Editing a nanobody against a Nostocales toxin

Target, a toxin from Nostocales: MSRRCELTELADQDIFEVSVYVAQNLGVAAAQRFIDTINEKFQLLANSPGLGRSRLDLAPELRSFPVGKYIIFYRPISEGILVVRVLHGARDITSIFEAEQDS

Starting nanobody, numbered sequentially rather than by an antibody scheme: EVQLVESGGGLVQPGGSLRLSCAASGRTSKVYLMGWFRQAPGQEREFVALIFWAVDVADYSDSAKGRFTISRDNAKNTVYLQMNSLKPEDTGVYFCAARSYFANRFSYWGQGTQVTVSS

Folding the sequences together gives this model.
Amino acid sequence: MSRRCELTELADQDIFEVSVYVAQNLGVAAAQRFIDTINEKFQLLANSPGLGRSRLDLAPELRSFPVGKYIIFYRPISEGILVVRVLHGARDITSIFEAEQDS
Amino acid sequence: EVQLVESGGGLVQPGGSLRLSCAASGRTSKVYLMGWFRQAPGQEREFVALIFWAVDVADYSDSAKGRFTISRDNAKNTVYLQMNSLKPEDTGVYFCAARSYFANRFSYWGQGTQVTVSS
Repeated sequence: MSRRCELTELADQDIFEVSVYVAQNLGVAAAQRFIDTINEKFQLLANSPGLGRSRLDLAPELRSFPVGKYIIFYRPISEGILVVRVLHGARDITSIFEAEQDS
Repeated sequence: EVQLVESGGGLVQPGGSLRLSCAASGRTSKVYLMGWFRQAPGQEREFVALIFWAVDVADYSDSAKGRFTISRDNAKNTVYLQMNSLKPEDTGVYFCAARSYFANRFSYWGQGTQVTVSS
């Protein structure tokens, strides 16, 4: 990779949970396509961290980028990005980030 | 990282059965998909069966459907391939493979186990 894409433990868990949901409801091939797509977008964002929308409303330096029904939440870092969460767009995003700040 | 060890291969008559095993060890927490590929002499490696690590959801190649069953035992970190109604064209080296969330391809491979179907 020409630039870094790092994930938090919560982002890892998010991707795992989404992949399980997709596999159970849409099959193994769909889960593989989701993983391929998300990894492609991670690399795209690592190469161009400003592509996502600013989400200062949720956290400092946070940006978001949609992928289908899901949203990648990430922060730019010195040579790429740190992926913070990968969440379904229908979820209560504000409450999720408020809970993480209190932790 | 992840180590994969296959077993259960052998020589069998057409119409027979074999059960392959693949034990996984090491850093398996990021593995989401495991399965089997095979390679006949002079041919490219081909997909046989895949199973999701966390749940019992599987996918099969056209040649495997109805004859082969992939399963897993998470307590043993092991996947199995039950191969029934074997044909000479099933002959080849069967490789266990695993894929993690951050790889664009299967990154971990076993050494392979030989399956020979002949009269």

Every structure and outcome here comes from computation, not from measurement.

1. Q: What happens when the nanobody takes leucine in place of both Val57, which rests on the target's Ala23 and Gln24, and Arg99, which forms a salt bridge with its Asp36? A: The pair is predicted to diminish binding sharply, and no reliable pose emerges. Losing the positive charge is a plausible cause, but the edits cannot be separated. The starting design remains the incumbent.

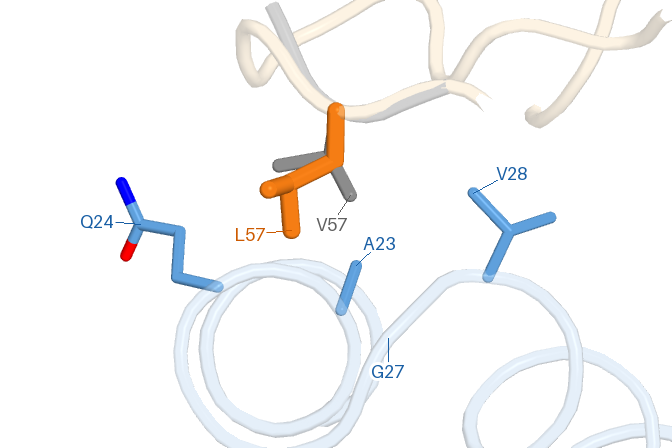
Leucine in place of Val57, overlaid on the earlier pose near the target's Ala23, Gln24, Gly27 and Val28 (old side chain gray, new orange, target blue). Each close-up shows one of several predicted models, with close polar atoms joined by dashes; the discussion ignores those that don't recur across predictions.

2. Q: How does lysine fare in place of Arg99, the partner of the target's Asp36? A: It is predicted to boost binding, and this mutant becomes the incumbent. Lys99 keeps the salt bridge while touching and hydrogen-bonding to the target's Gln32, and the binder's Asn104 now meets Asp36. The slimmer cation probably fits better between these helical residues.

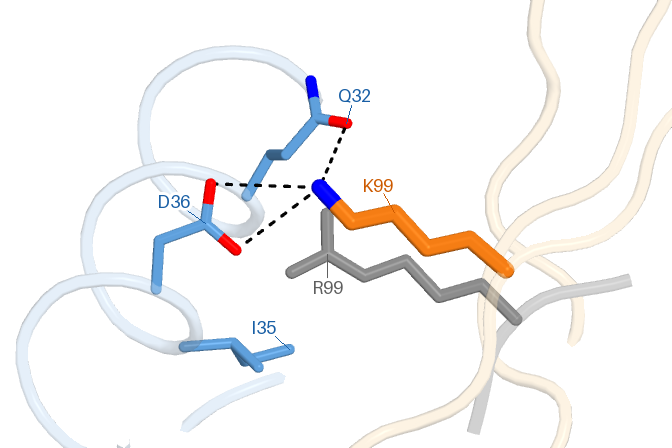
Lysine in place of Arg99, with the target's Gln32, Ile35 and Asp36.

3. Q: What about alanine in place of Phe106, a CDR3 residue that only grazes the target's Gln32? A: The edit is predicted to be very harmful and is dropped. The model finds no trustworthy pose, which so faint a contact does not explain.

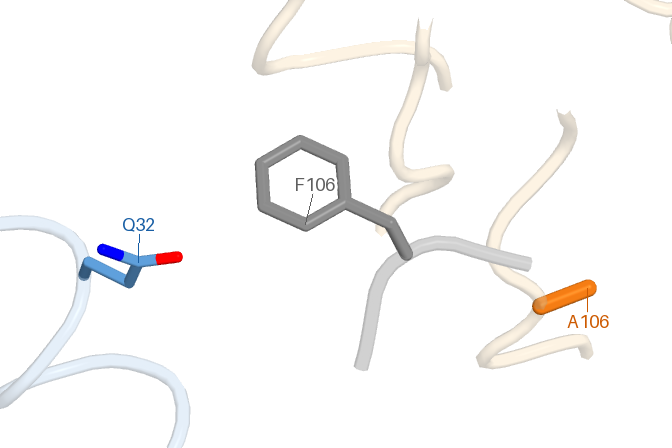
Alanine in place of Phe106, overlaid on the earlier pose beside the target's Gln32.

4. Q: In CDR2, Ile51 has no lasting target contact, while Phe52 lies against the target's Ser19, Val20, Ala23 and Ala31. What follows from threonine in place of Ile51 and histidine in place of Phe52? A: Together they are predicted to be helpful, and both join the incumbent. His52 gives up Ala31 but hydrogen-bonds to Ser19, including its backbone, while Thr51 brushes the target's Val28. The binder's Leu50 also settles onto Val28, though Lys99 and Tyr101 lose hydrogen bonds. A polar ring may suit a patch containing serine, but neither edit is tested alone.

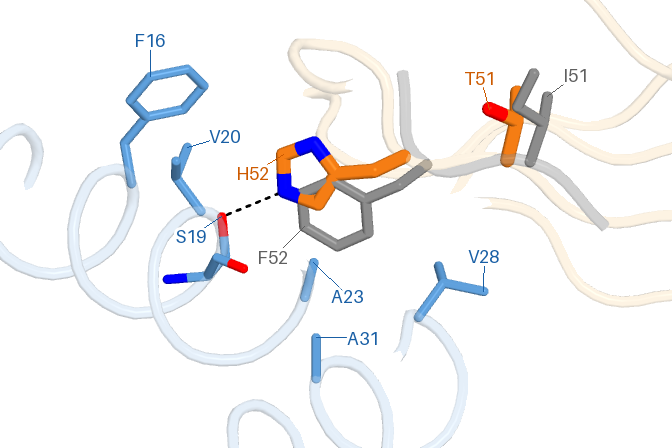
Histidine in place of Phe52 and threonine in place of Ile51, with the target's Phe16, Ser19, Val20, Ala23, Val28 and Ala31.

5. Q: Phe106 still just skims the target's Gln32, so what does alanine in its place do in this background? A: Here it is predicted to boost binding, and the mutant takes over as incumbent. Ala106 makes no steady contact, but the binder's Phe102 gains the target's Cys5 and Phe42, and its Leu33 gains Val28. Removing the ring may let CDR3 settle differently. The contrast with the third mutant suggests that this depends on the CDR2 edits.

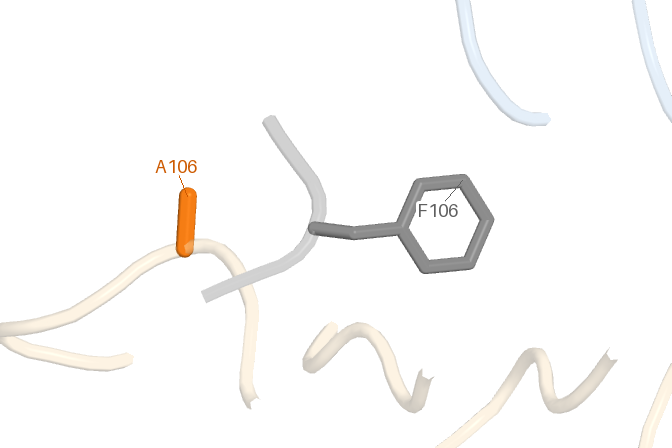
Alanine in place of Phe106, with the old binder overlaid on the new pose and no target residue near enough to draw.

6. Q: Leu33 contacts the target's Val28 and Gln32. Tyr101 lies against its Asp12, Ile15 and Phe16, hydrogen-bonding to Asp12 and, through the backbone, to Asn39. How do phenylalanine in place of Leu33 and tryptophan in place of Tyr101 perform? A: They are predicted to diminish binding greatly and are not kept. Phe33 adds the target's Ala31 and Ile35. Trp101 keeps the Asn39 bond but moves to Leu7 and Phe42, which the binder's Phe102 loses. The larger rings may crowd the interface, with each one's share uncertain.

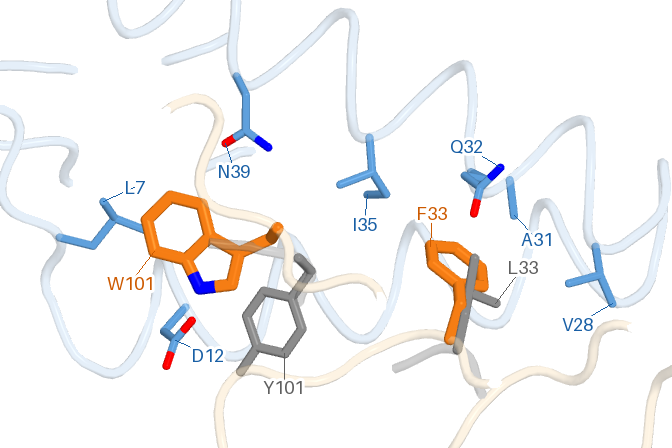
Tryptophan in place of Tyr101 and phenylalanine in place of Leu33, with the target's Leu7, Asp12, Val28, Ala31, Gln32, Ile35 and Asn39.

7. Q: What comes of aspartate in place of Tyr101, which spans the target's Asp12, Ile15 and Phe16? A: This edit is predicted to be severely harmful, so the incumbent stands. Asp101 holds no stable contact, and the binder's Phe102 shifts onto Ile15, Phe16 and Ile35. A short acid probably cannot cover this hydrophobic patch and may be repelled by Asp12.

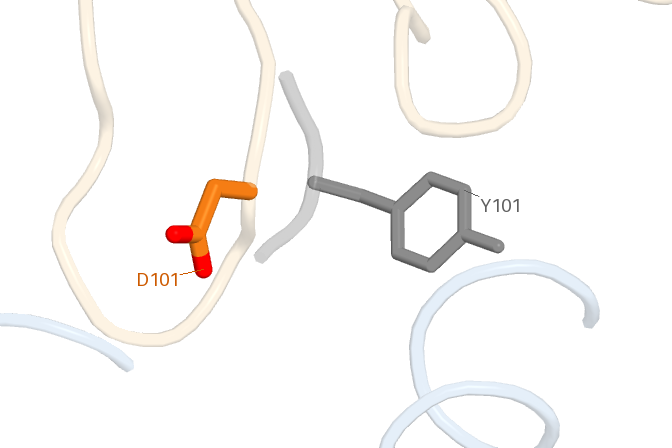
Aspartate in place of Tyr101, with the old binder overlaid on the new pose and no target residue within drawing range.

8. Q: Asp59 only brushes the target's Val28 and Ala29, so what does tyrosine do in its place? A: It is predicted to diminish binding steeply and is discarded. No dependable pose results. The ring may lack room, but the contacts leave the cause open.

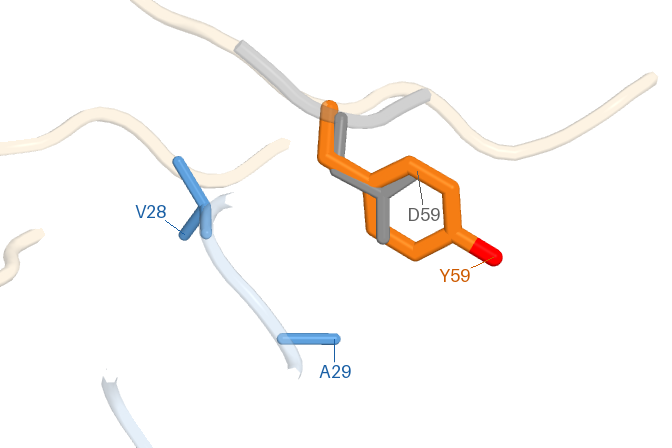
Tyrosine in place of Asp59, with the target's Val28 and Ala29.

9. Q: What happens with phenylalanine in place of Tyr32, which touches the target's Ser19 and Ile35, and isoleucine in place of Tyr101, the hydrogen-bond partner of its Asp12 and Asn39? A: The combination is predicted to be very harmful, leaving the incumbent unchanged. Phe32 adds the target's Ile15 and Phe16, while Ile101 touches Ile15, Ile35 and Phe42 without either hydrogen bond. Extra hydrophobic contact apparently fails to compensate, though either edit could be responsible.

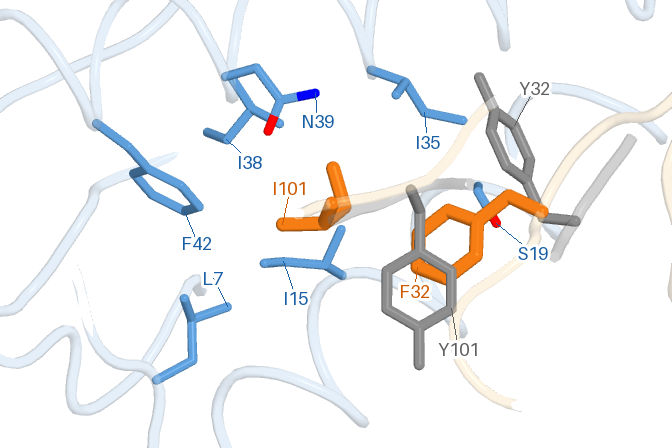
Isoleucine in place of Tyr101 and phenylalanine in place of Tyr32, with the target's Leu7, Ile15, Ser19, Ile35, Ile38, Asn39 and Phe42.

10. Q: And threonine in place of Ala58, which grazes the target's Val28, with lysine in place of Tyr101, beside its Asp12, Ile15 and Phe16? A: This mutant is predicted to diminish binding heavily and is set aside. It yields no credible pose. Lysine could in principle pair with Asp12 but may replace the ring poorly, and Thr58's part is unknown.

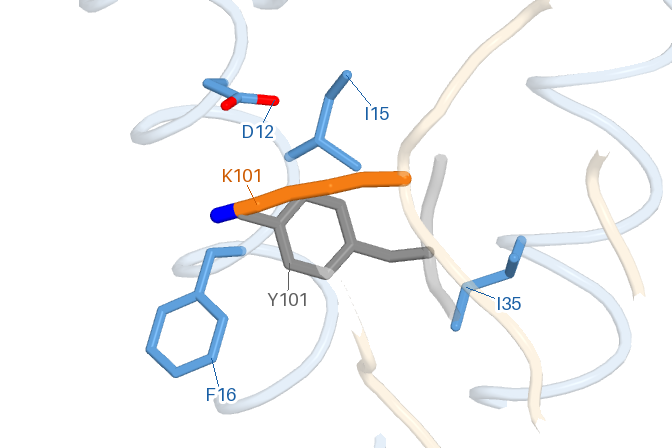
Lysine in place of Tyr101, with the target's Asp12, Ile15, Phe16 and Ile35.

11. Q: What is the effect of leucine in place of Val55, which leans on the target's Gln24? A: It is predicted to be harmful, though less so than the preceding mutant, and valine stays. Leu55 reaches the target's Val20 and Ala23 as well as Gln24. These added contacts do not explain the loss, but the larger side chain may fit less comfortably.

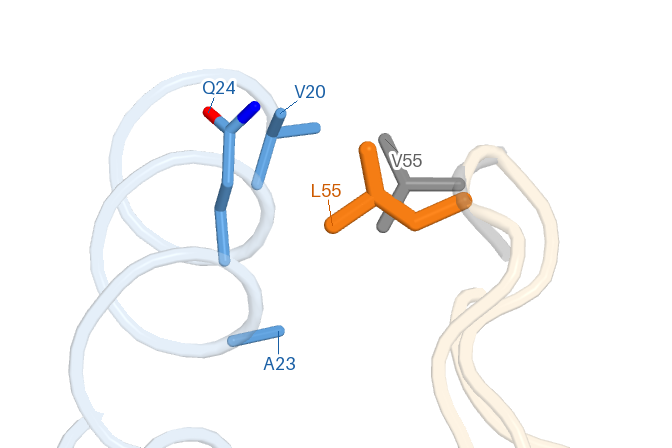
Leucine in place of Val55, with the target's Val20, Ala23 and Gln24.

12. Q: How does phenylalanine alone fare in place of Leu33, the neighbour of the target's Val28 and Gln32? A: By itself it is predicted to diminish binding substantially, and it is rejected. Phe33 adds the target's Ala31, but the binder's Tyr101 loses Phe16 and its hydrogen bonds to Asp12 and Asn39. As in the sixth mutant, bulk here seems to unseat CDR3.

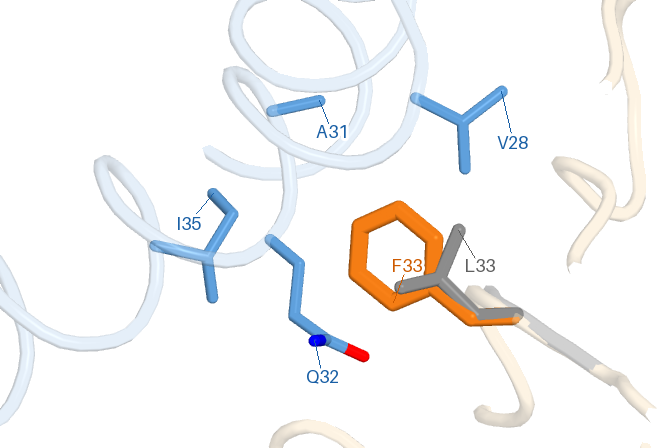
Phenylalanine in place of Leu33, with the target's Val28, Ala31, Gln32 and Ile35.

13. Q: What about asparagine in place of Tyr101, whose ring and hydrogen bonds engage the target's Asp12, Ile15, Phe16 and Asn39? A: The edit is predicted to be highly harmful, and tyrosine remains. Asn101 touches only Ile15, and the binder's Phe102 loses Cys5 and Leu7. Since a neutral residue also fares badly, the position probably needs tyrosine's particular shape and polar tip.

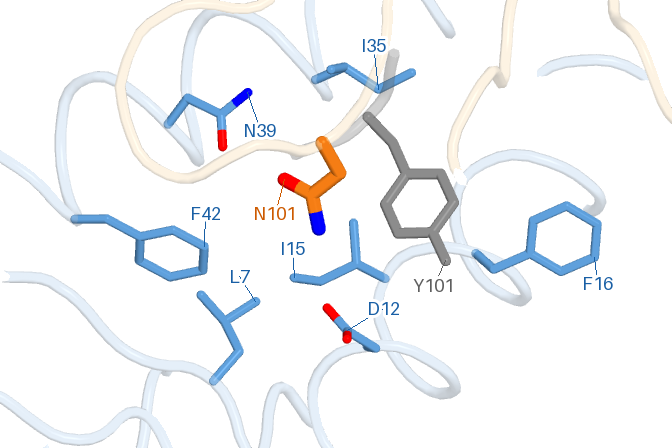
Asparagine in place of Tyr101, with the target's Leu7, Asp12, Ile15, Phe16, Ile35, Asn39 and Phe42.

14. Q: What follows from aspartate in place of Leu50, which sits against the target's Val28? A: It is predicted to diminish binding drastically and is not carried forward. Asp50 scarcely reaches Val28, and the binder's His52 loses the target's Phe16. Valine offers a carboxylate no partner, so a nonpolar side chain probably belongs here.

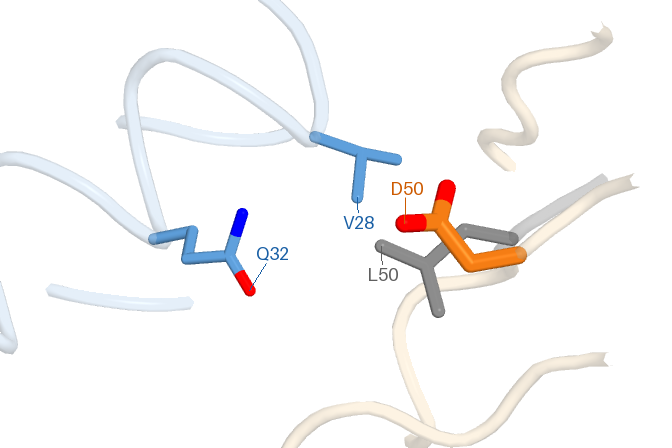
Aspartate in place of Leu50, with the target's Val28 and Gln32.

15. Q: Val57 now nestles against the target's Ala23 and Val28. How does asparagine do in its place? A: This mutant is predicted to be very harmful, and the incumbent holds. Asn57 hydrogen-bonds to the Ala23 backbone but gives up valine's packing, and the binder's Leu33 loses Val28. Given the first mutant too, a compact hydrophobic residue may fit best.

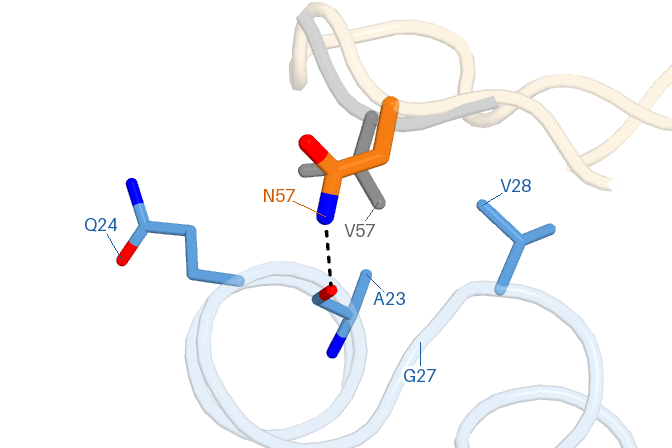
Asparagine in place of Val57, with the target's Ala23, Gln24, Gly27 and Val28.

16. Q: What happens with isoleucine in place of Val55, next to the target's Gln24, and arginine in place of Phe102, which covers its Cys5, Leu7 and Phe42? A: The pair is predicted to diminish binding and is dropped. Ile55 adds the target's Val20. Arg102 keeps Leu7 and forms a salt bridge with Asp12, but leaves Cys5 and Phe42. Lost aromatic packing, added bulk at position 55, or both may be the cause.

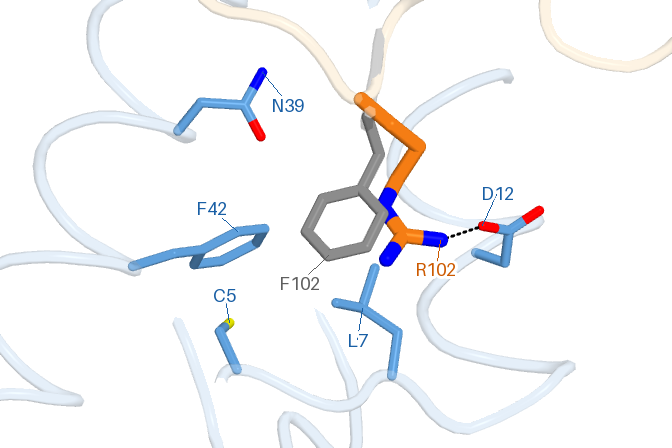
Arginine in place of Phe102, with the target's Cys5, Leu7, Asp12, Asn39 and Phe42.

The best design is the fifth mutant, carrying Thr51, His52, Lys99 and Ala106. It is predicted to bind far better than the start, with a confidently modelled interface.

Final sequence: EVQLVESGGGLVQPGGSLRLSCAASGRTSKVYLMGWFRQAPGQEREFVALTHWAVDVADYSDSAKGRFTISRDNAKNTVYLQMNSLKPEDTGVYFCAAKSYFANRASYWGQGTQVTVSS

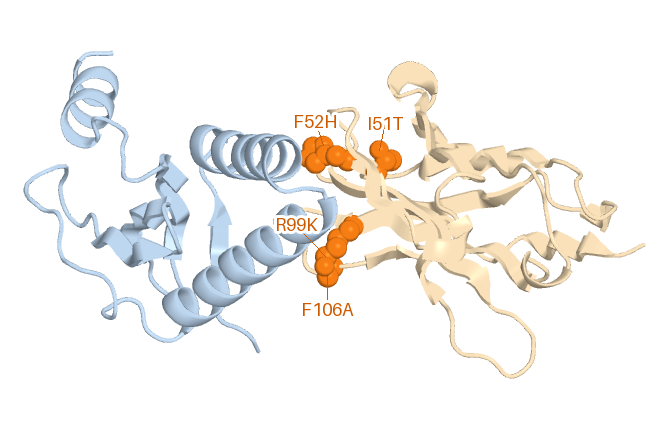
The final complex, with the target pale blue, the binder pale orange and side chains that differ from the start as orange spheres.

Against this largely helical surface, the predictions favor hydrophobic packing bordered by polar partners. In CDR3, they favor Tyr101 across the target's Asp12, Ile15 and Phe16, Phe102 over its Cys5, Leu7 and Phe42, and Lys99 at its Asp36. In CDR1, Lys30 pairs with the target's Asp12 and Tyr32 meets its Ser19 and Ile35, though neither is tested alone. Around the target's Ala23, Gln24 and Val28, they favor modest aliphatic side chains: Leu33, Leu50, Val55 and Val57. His52, introduced with Thr51, offers a polar ring to the target's Ser19, and Ala106 is favored only once that pair is present.

The predictions argue against replacing Tyr101, adding bulk at binder positions 33, 55 or 59, and putting polar side chains at 50 or 57. New contacts tend not to pay when they displace existing ones.